# Fitting a nanobody to a RelE/ParE toxin

A protein surface that mixes exposed backbone, greasy side chains and charges of both signs poses an awkward problem: a binder has to cover the nonpolar parts without stranding polar groups away from water. Our target, a bacterial RelE/ParE family toxin from a type II toxin-antitoxin system, offers such a surface.

Target sequence: MYRKVTFYTTSDGKCPVAEFIDSQPAKVAQKIAWVLKAVQEIEKVPKTYFKKLSDTDFYEVRIELGGNIYRLLGFFHNGNIVILTNGFQKKTQKTPKSEIEVCEARMKDFLKRSKENGK

Starting nanobody: QLQLVETGGGLVKPGGSLRLSCVVSGFALEFYPMAWVRQAPGKELEWVSSIDSGLDSTYYEDSVKGRFTISTDNAKNTLYLQMSSLKPEDTAVYYCARNWYNLGDRRYWGQGTQVTVSS

The two are predicted to dock like this:
């Protein structure tokens, strides 16, 4: 295993990526899980599944099924941990700026609370 | 179809040990924080332990620290609770849960397994 993938939780314990996946059809959720396992287990993950966003420290998990395009955004923590913060269905060629801003806010929240001894 | 199934409960004398198992289908538990929650007769639900496999972090309620160990087997999609030095006050129905912090959402809870600690 080359990476560990996990989901960001809010201070009150909600999990936005889980809520996004839970809102999708079962086949989409299954494909997302398959891609997440590939991100963990493949040393050089093809850019079709996992790609760094230009001009950011953020990464994009890339899922396609039946002509529909889904993305999960996240960041690396402690070298090999990938923290996924938000998911969305992609409607345009570019990742929406608003989703990048959500990822950044959640990364800051995660880092702040990891210093607060798990509260 | 999403399902969490607890097993391993039973009757045990004080000082004894049990290992609870929770087999999960419908989602890959390795990506989500997971918990054991219990309810003693006439009492409210009590969080017992939680695990975040991606952060390699485990958490325990004070009264079970040093006696209980939470773990996962991600290949089997199974959550465990190893219980030792059991006391009568550990008598409860034990539930495996995701999203346990949202009591209004029980879609990701198992049916429970009874643990009875008695002479």
């Amino acid at each position: 295993m080359y990476r560990k993938v996990t989901f960001y939780t809010t201070s009150d314990g909600k999990c936005p990526v889980a809520e996004f996946i839970d809102s999708q059809p079962a086949k989409v959720a299954q494909k997302i899980a398959w891609v997440l396992k590939a991100v963990q287990e493949i040393e050089k993950v093809p850019k079709t599944y996992f790609k760094k966003l230009s001009d950011t420290d953020f990464y994009e998990v890339r899922i396609e099924l039946g002509g529909n395009i889904y993305r999960l955004l996240g960041f690396f923590h402690n070298g090999n941990i990938v923290i996924l913060t938000n998911g969305f269905q992609k409607k345009t060629q570019k990742t929406p700026k608003s989703e990048i801003e959500v990822c950044e806010a959640r990364m800051k929240d995660f880092l702040k609370r990891s210093k607060e001894n798990g509260k | 179809q999403l399902q969490l199934v607890e097993t391993g409960g039973g009757l045990v004398k004080p000082g004894g040990s049990l290992r609870l198992s929770c087999v999960v289908s419908g989602f890959a538990l390795e990506f989500y924080p997971m918990a054991w929650v219990r309810q003693a007769p006439g009492k409210e639900l009590e969080w017992v332990s939680s695990i975040d496999s991606g952060l390699d972090s485990t958490y325990y309620e004070d009264s079970v620290k040093g006696r209980f160990t939470i773990s996962t087997d991600n290949a089997k999609n199974t959550l465990y609770l190893q219980m030792s030095s059991l006391k009568p006050e550990d008598t409860a129905v034990y539930y495996c849960a995701r999203n346990w912090y949202n009591l209004g959402d029980r879609r990701y809870w198992g049916q429970g397994t009874q643990v009875t600690v008695s002479s």

All structures and binding effects here are computed rather than measured, so they may be mistaken. Numbering runs sequentially along each chain, not by an antibody scheme. Each mutant is made from the best design so far, the working design, and compared with it.

## Mutant 1: F31W, G54Q and Y108I

These mutations span the nanobody's three binding loops. F31 in CDR1 nestles against target V5, F7, L36, K37 and Q40. G54 in CDR2 grazes target K4, V5, T6 and I81, while Y108 in CDR3 hydrogen-bonds to target D22.

Together, the changes are predicted to make a far poorer binder, and they are dropped. No reliable bound structure emerges. Tryptophan may be too bulky, or the lost hydrogen bond may matter, but the effects cannot be separated.

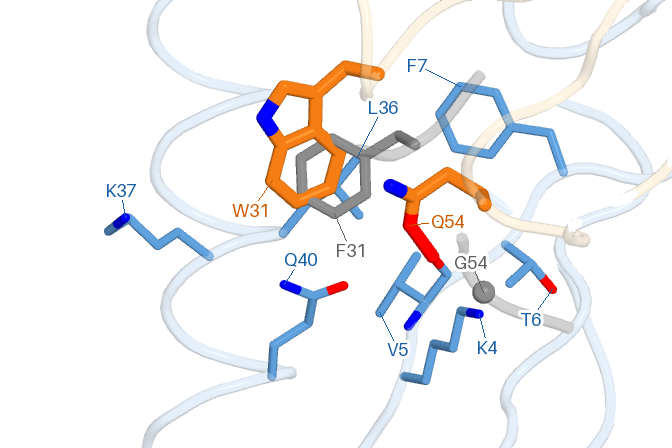
F31W and G54Q beside target K4–F7, L36, K37 and Q40, with old side chains gray, new ones orange and target residues blue. Dashes in these pictures mark polar contacts in a single prediction; the text goes by what most predictions agree on, which may be fewer bonds.

## Mutant 2: F31E

Besides its ring contacts, the binder's F31 shares a backbone hydrogen bond with target F7. With glutamate in its place, the nanobody is expected to bind far worse, so F31 stays.

The mutant cannot be placed with confidence. A likely reason is that a carboxylate gives up water and gains little beside target V5, F7 and L36.

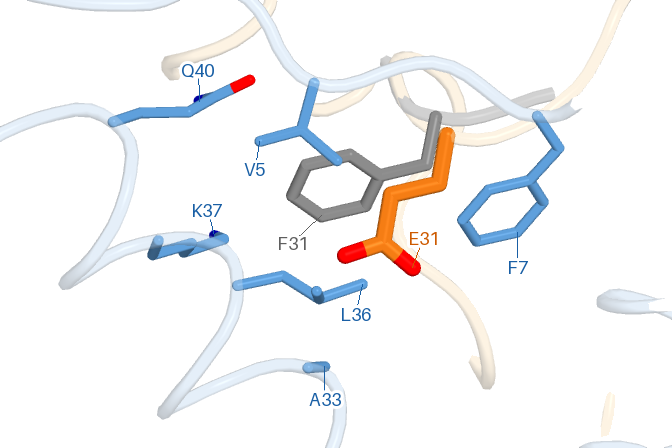
F31E overlaid on the earlier pose, among target V5, F7, L36, K37 and Q40.

## Mutant 3: Y101R

Y101 in CDR3 lies against target G13 and K14 and hydrogen-bonds to the G13 backbone. When arginine is introduced, predicted binding improves, and Y101R joins the working design.

R101 keeps only the packing against G13, so the contacts do not explain the gain.

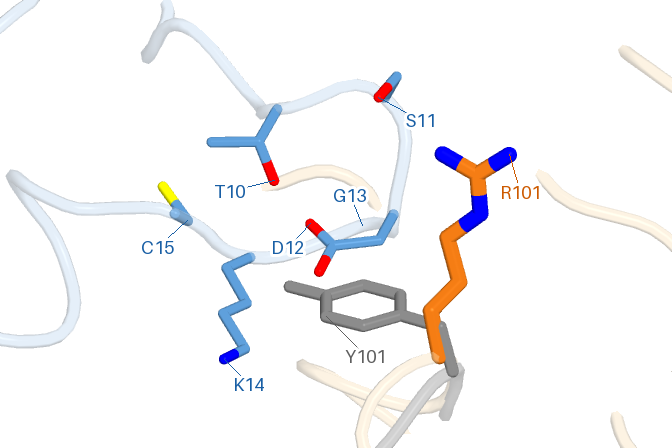
Y101R beside target residues T10 to C15.

## Mutant 4: R98Y

R98 in CDR3 forms a salt bridge with target D22. The computed verdict on tyrosine is that it destabilizes binding, and R98 is retained.

Y98 hydrogen-bonds to D22 and touches target A18, and the binder's Q1 and F27 gain contacts. However, binder Y108 loses its hold on D22, and binder L55 leaves target T6. The new contacts apparently cannot repay the loss of the charge pair and these others.

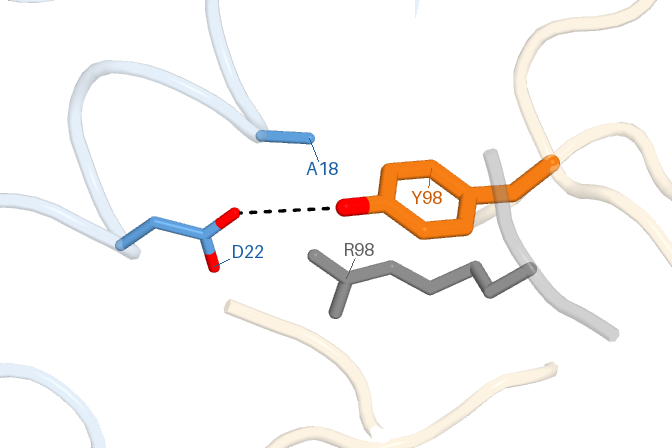
R98Y with target A18 and D22.

## Mutant 5: A28E, S57E and W100Y

A28 in CDR1 only brushes target K37, while S57 in CDR2 and W100 in CDR3 have no lasting contact. The trio is predicted to make a better binder, and all three are carried forward.

E28 forms a salt bridge with K37, E57 stays free, and Y100 skims target K119. Elsewhere, binder P33 and Y59 settle against target T9 and G118 respectively, F31 loses its K37 contact, and R101 nears the like-charged target R113. The salt bridge is an appealing explanation, but it is not tested alone.

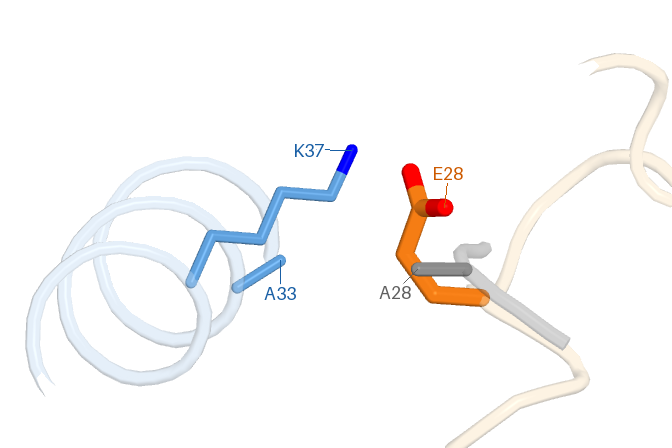
A28E near target A33 and K37.

## Mutant 6: R101Y

The binder's R101 now rests on target G13 and K119 and hydrogen-bonds to the K119 backbone. With tyrosine restored, binding is expected to be much weaker, so arginine stays.

There is no trustworthy pose to inspect. K119 ends the target chain, and arginine may suit that terminus well enough to offset repulsion from target R113.

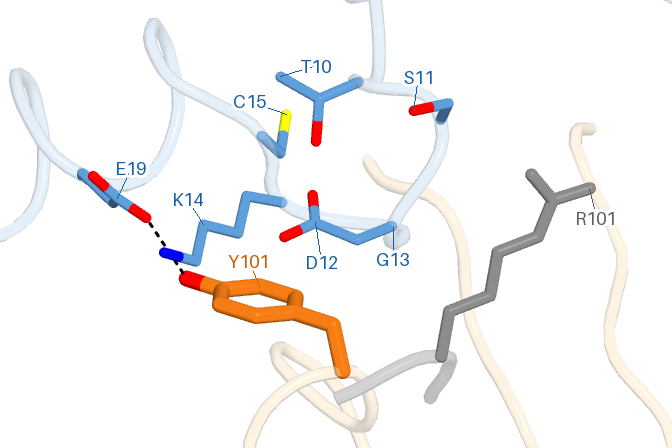
R101Y beside target T10–C15 and E19.

## Mutant 7: S53D, L55F and Y100D

In CDR2, L55 sits against target T6, I81 and F110, and S53 grazes target K4. Binder Y100 lightly meets target K119. When all three change, modelled binding falls sharply, and the set is discarded.

No dependable complex results. A rigid ring might crowd the leucine's site, or two extra negative charges might be costly.

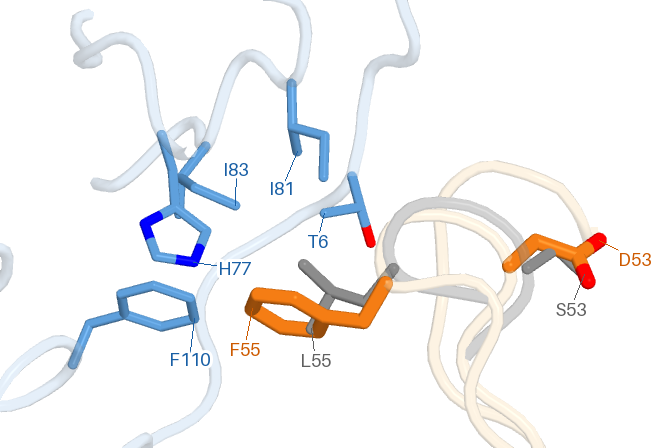
L55F and S53D overlaid on the earlier pose, with target T6, H77, I81, I83 and F110.

## Mutant 8: P33E

P33 in CDR1 leans on target T9. Glutamate is computed to be strongly destabilizing for binding, and proline remains.

The mutant's position on the target is uncertain. Proline offers a compact nonpolar surface and restrains the backbone, and losing either could explain the result.

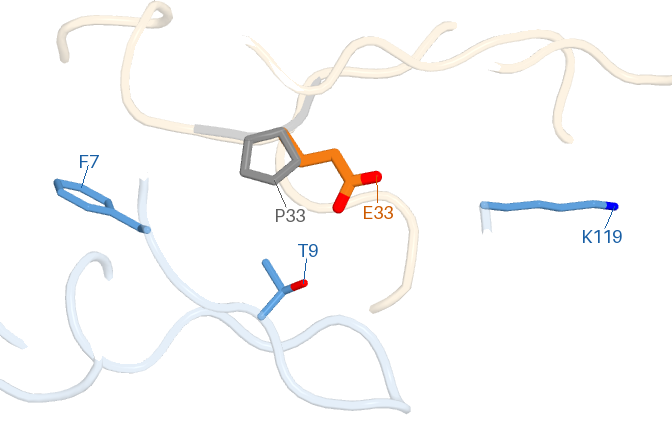
P33E overlaid on the earlier pose, near target F7, T9 and K119.

## Mutant 9: D52N

D52 in CDR2 hydrogen-bonds to target T6. Asparagine is predicted to leave the nanobody a better binder, and it enters the working design.

N52 still bonds to T6. A neutral amide is generally cheaper to take out of water than a carboxylate, so the same contact may now cost less.

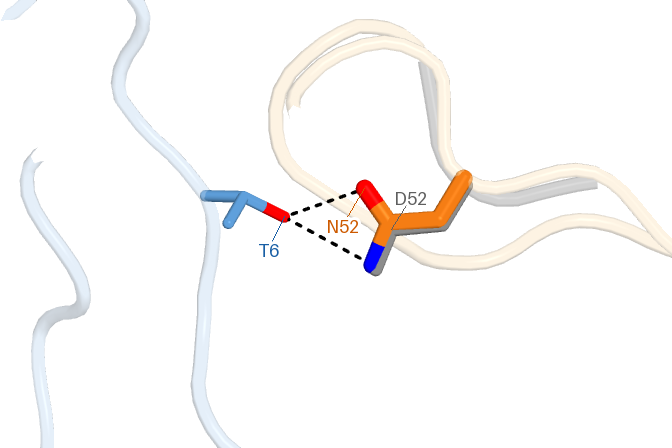
D52N with target T6.

## Mutant 10: R101M

Binder R101 touches target G13 and bonds to the backbone of target K119. With methionine there, the nanobody is expected to bind far worse, and the mutation is set aside.

M101 finds no stable contact. It is long and flexible but lacks arginine's charge and hydrogen-bond donors, which suggests that reach alone is insufficient.

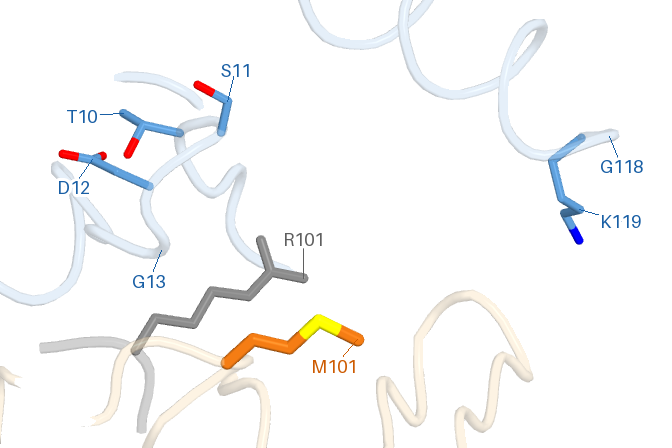
R101M near target T10–G13, G118 and K119.

## Mutant 11: G54D, Y59Q and R98K

Binder G54 brushes target K4, T6 and I81, Y59 lies on target G118 and K119, and R98 pairs with target D22. Introducing these mutations greatly weakens predicted binding, so none is kept.

Without a credible pose, the cause is open. Aspartate puts a charge near nonpolar I81, glutamine removes an aromatic face, and lysine lacks arginine's forked geometry.

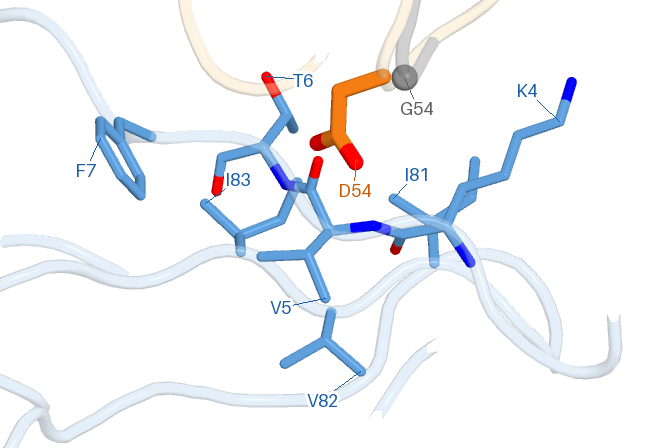
G54D overlaid on the earlier pose, beside target K4–F7 and I81–I83.

## Mutant 12: Y100V

Binder Y100 makes only glancing contact with target K119. Valine is computed to destabilize binding, and tyrosine stays.

V100 has no persistent partner, but so small a contact loss explains little. Its branched side chain may alter the shape of CDR3.

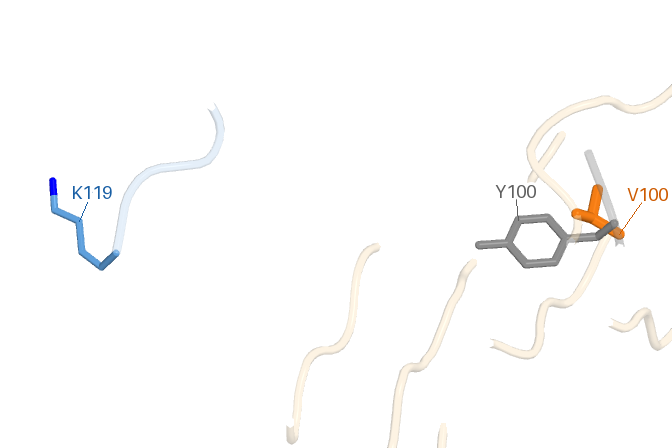
Y100V with target K119.

## Mutant 13: R101Y

This time the binder carries N52, with R101 still meeting target G13 and the K119 backbone. Tyrosine is predicted to give a far poorer binder and is not adopted.

Y101 touches G13 but makes no bond to K119. Arginine outperforms both residues tried against it, perhaps through its charge and hydrogen bonding, although its first advantage appears without the K119 bond.

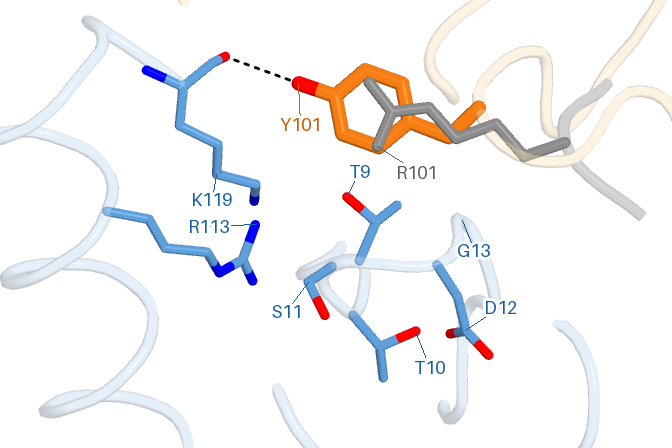
R101Y among target T9–G13, R113 and K119.

## Mutant 14: L55K

The binder's L55 covers target T6, I81 and F110. With lysine in place, binding is expected to be far worse, so leucine remains.

K55 holds no steady contact, and the nanobody shifts. Binder S53 gains a bond to the target F7 backbone, but F31 and N52 lose their hydrogen bonds to that strand. The largely nonpolar patch probably cannot accommodate a charge.

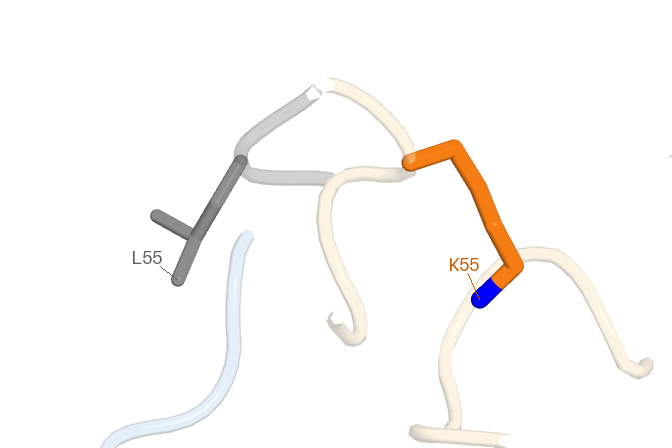
L55K with the old binder overlaid on the new pose and no target residue close enough to draw.

## Mutant 15: D56P

D56 in CDR2 just reaches target K4. When proline is introduced, modelled binding weakens, and D56 is kept.

P56 has no lasting contact. Binder F31 also loses a backbone hydrogen bond to target T6, and R101 leaves target G13. These distant effects suggest that proline reshapes the loop and disturbs the fit.

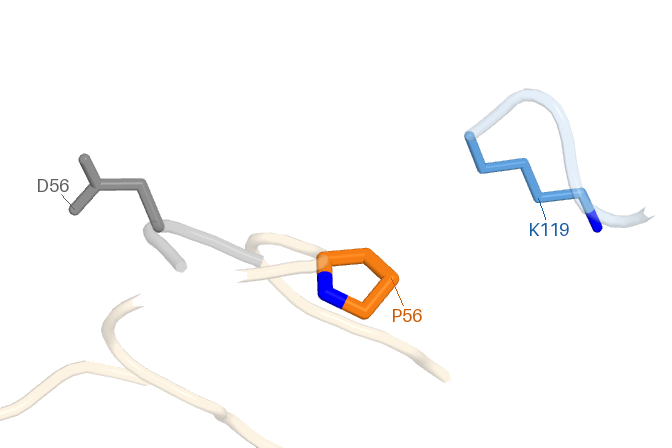
D56P with the old binder overlaid on the new pose, showing target K119.

## Mutant 16: Y32F

Y32 in CDR1 rests against target F7 and A18. Removing its hydroxyl is computed to be strongly destabilizing for binding, so tyrosine stays.

F32 keeps both contacts, though binder R101 slips off target G13. That hardly accounts for so large an effect, and the hydroxyl's role remains unexplained.

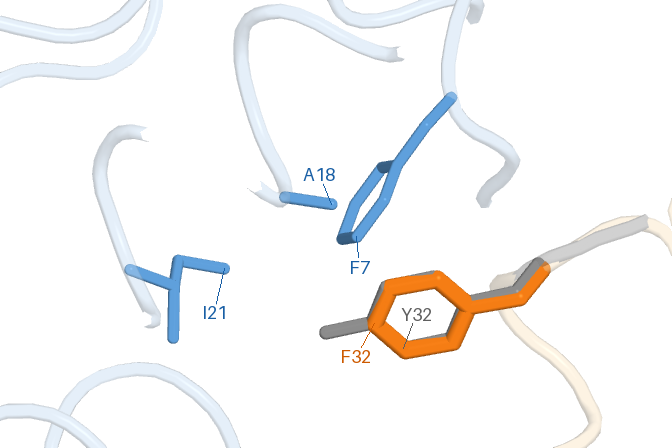
Y32F with target F7, A18 and I21.

## Mutant 17: G54Q

Lacking a side chain, binder G54 only skims target K4, T6 and I81. Glutamine is predicted to make a better binder and is adopted.

Q54 lies along K4 and T6 and hydrogen-bonds to target Q40 and the target V5 backbone. Its neutral amide seems to fill unused space while finding polar partners. This points to F31W or Y108I as the trouble in mutant 1, although the surrounding design has changed since then.

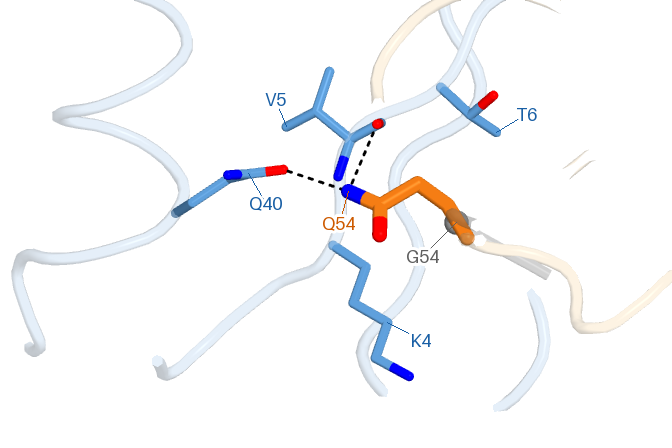
G54Q with target K4, V5, T6 and Q40.

## The resulting design

The best design carries A28E, D52N, G54Q, S57E, W100Y and Y101R, and is predicted to bind far better than the starting nanobody.

Final sequence: QLQLVETGGGLVKPGGSLRLSCVVSGFELEFYPMAWVRQAPGKELEWVSSINSQLDETYYEDSVKGRFTISTDNAKNTLYLQMSSLKPEDTAVYYCARNYRNLGDRRYWGQGTQVTVSS

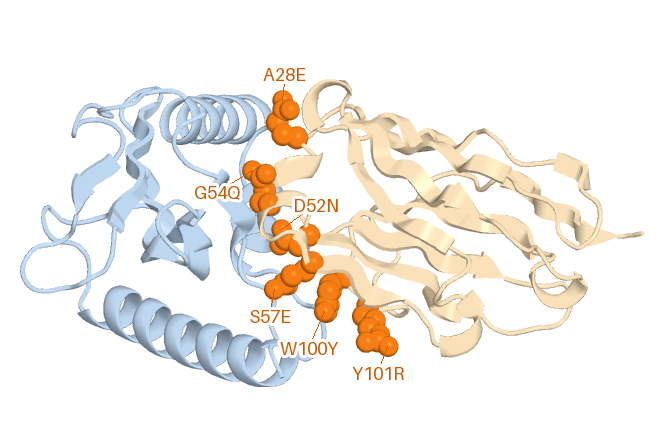
The final complex, with the target pale blue, the binder pale orange and the changed side chains as orange spheres.

## What this target wants

The predictions favor a binder that grips the target's K4–F7 strand and its nonpolar surroundings. CDR1 supplies phenylalanine at 31, tyrosine at 32 and proline at 33. CDR2 supplies leucine at 55 and neutral, hydrogen-bonding amides at 52 and 54.

Around this core, the modelled interface matches charges: binder E28 and E30 sit by target K37, R98 pairs with target D22 alongside binder Y108, and R107 pairs with target E19. Of these, only R98 is tested alone. In CDR3, the predictions also prefer arginine at 101, and tyrosine over valine at 100.

They disfavor glutamate at 31 or 33, lysine at 55, proline at 56, loss of the Y32 hydroxyl, and the neutral replacements tried at 98 and 101. Overall, they favor keeping the core uncharged and placing charges around its rim.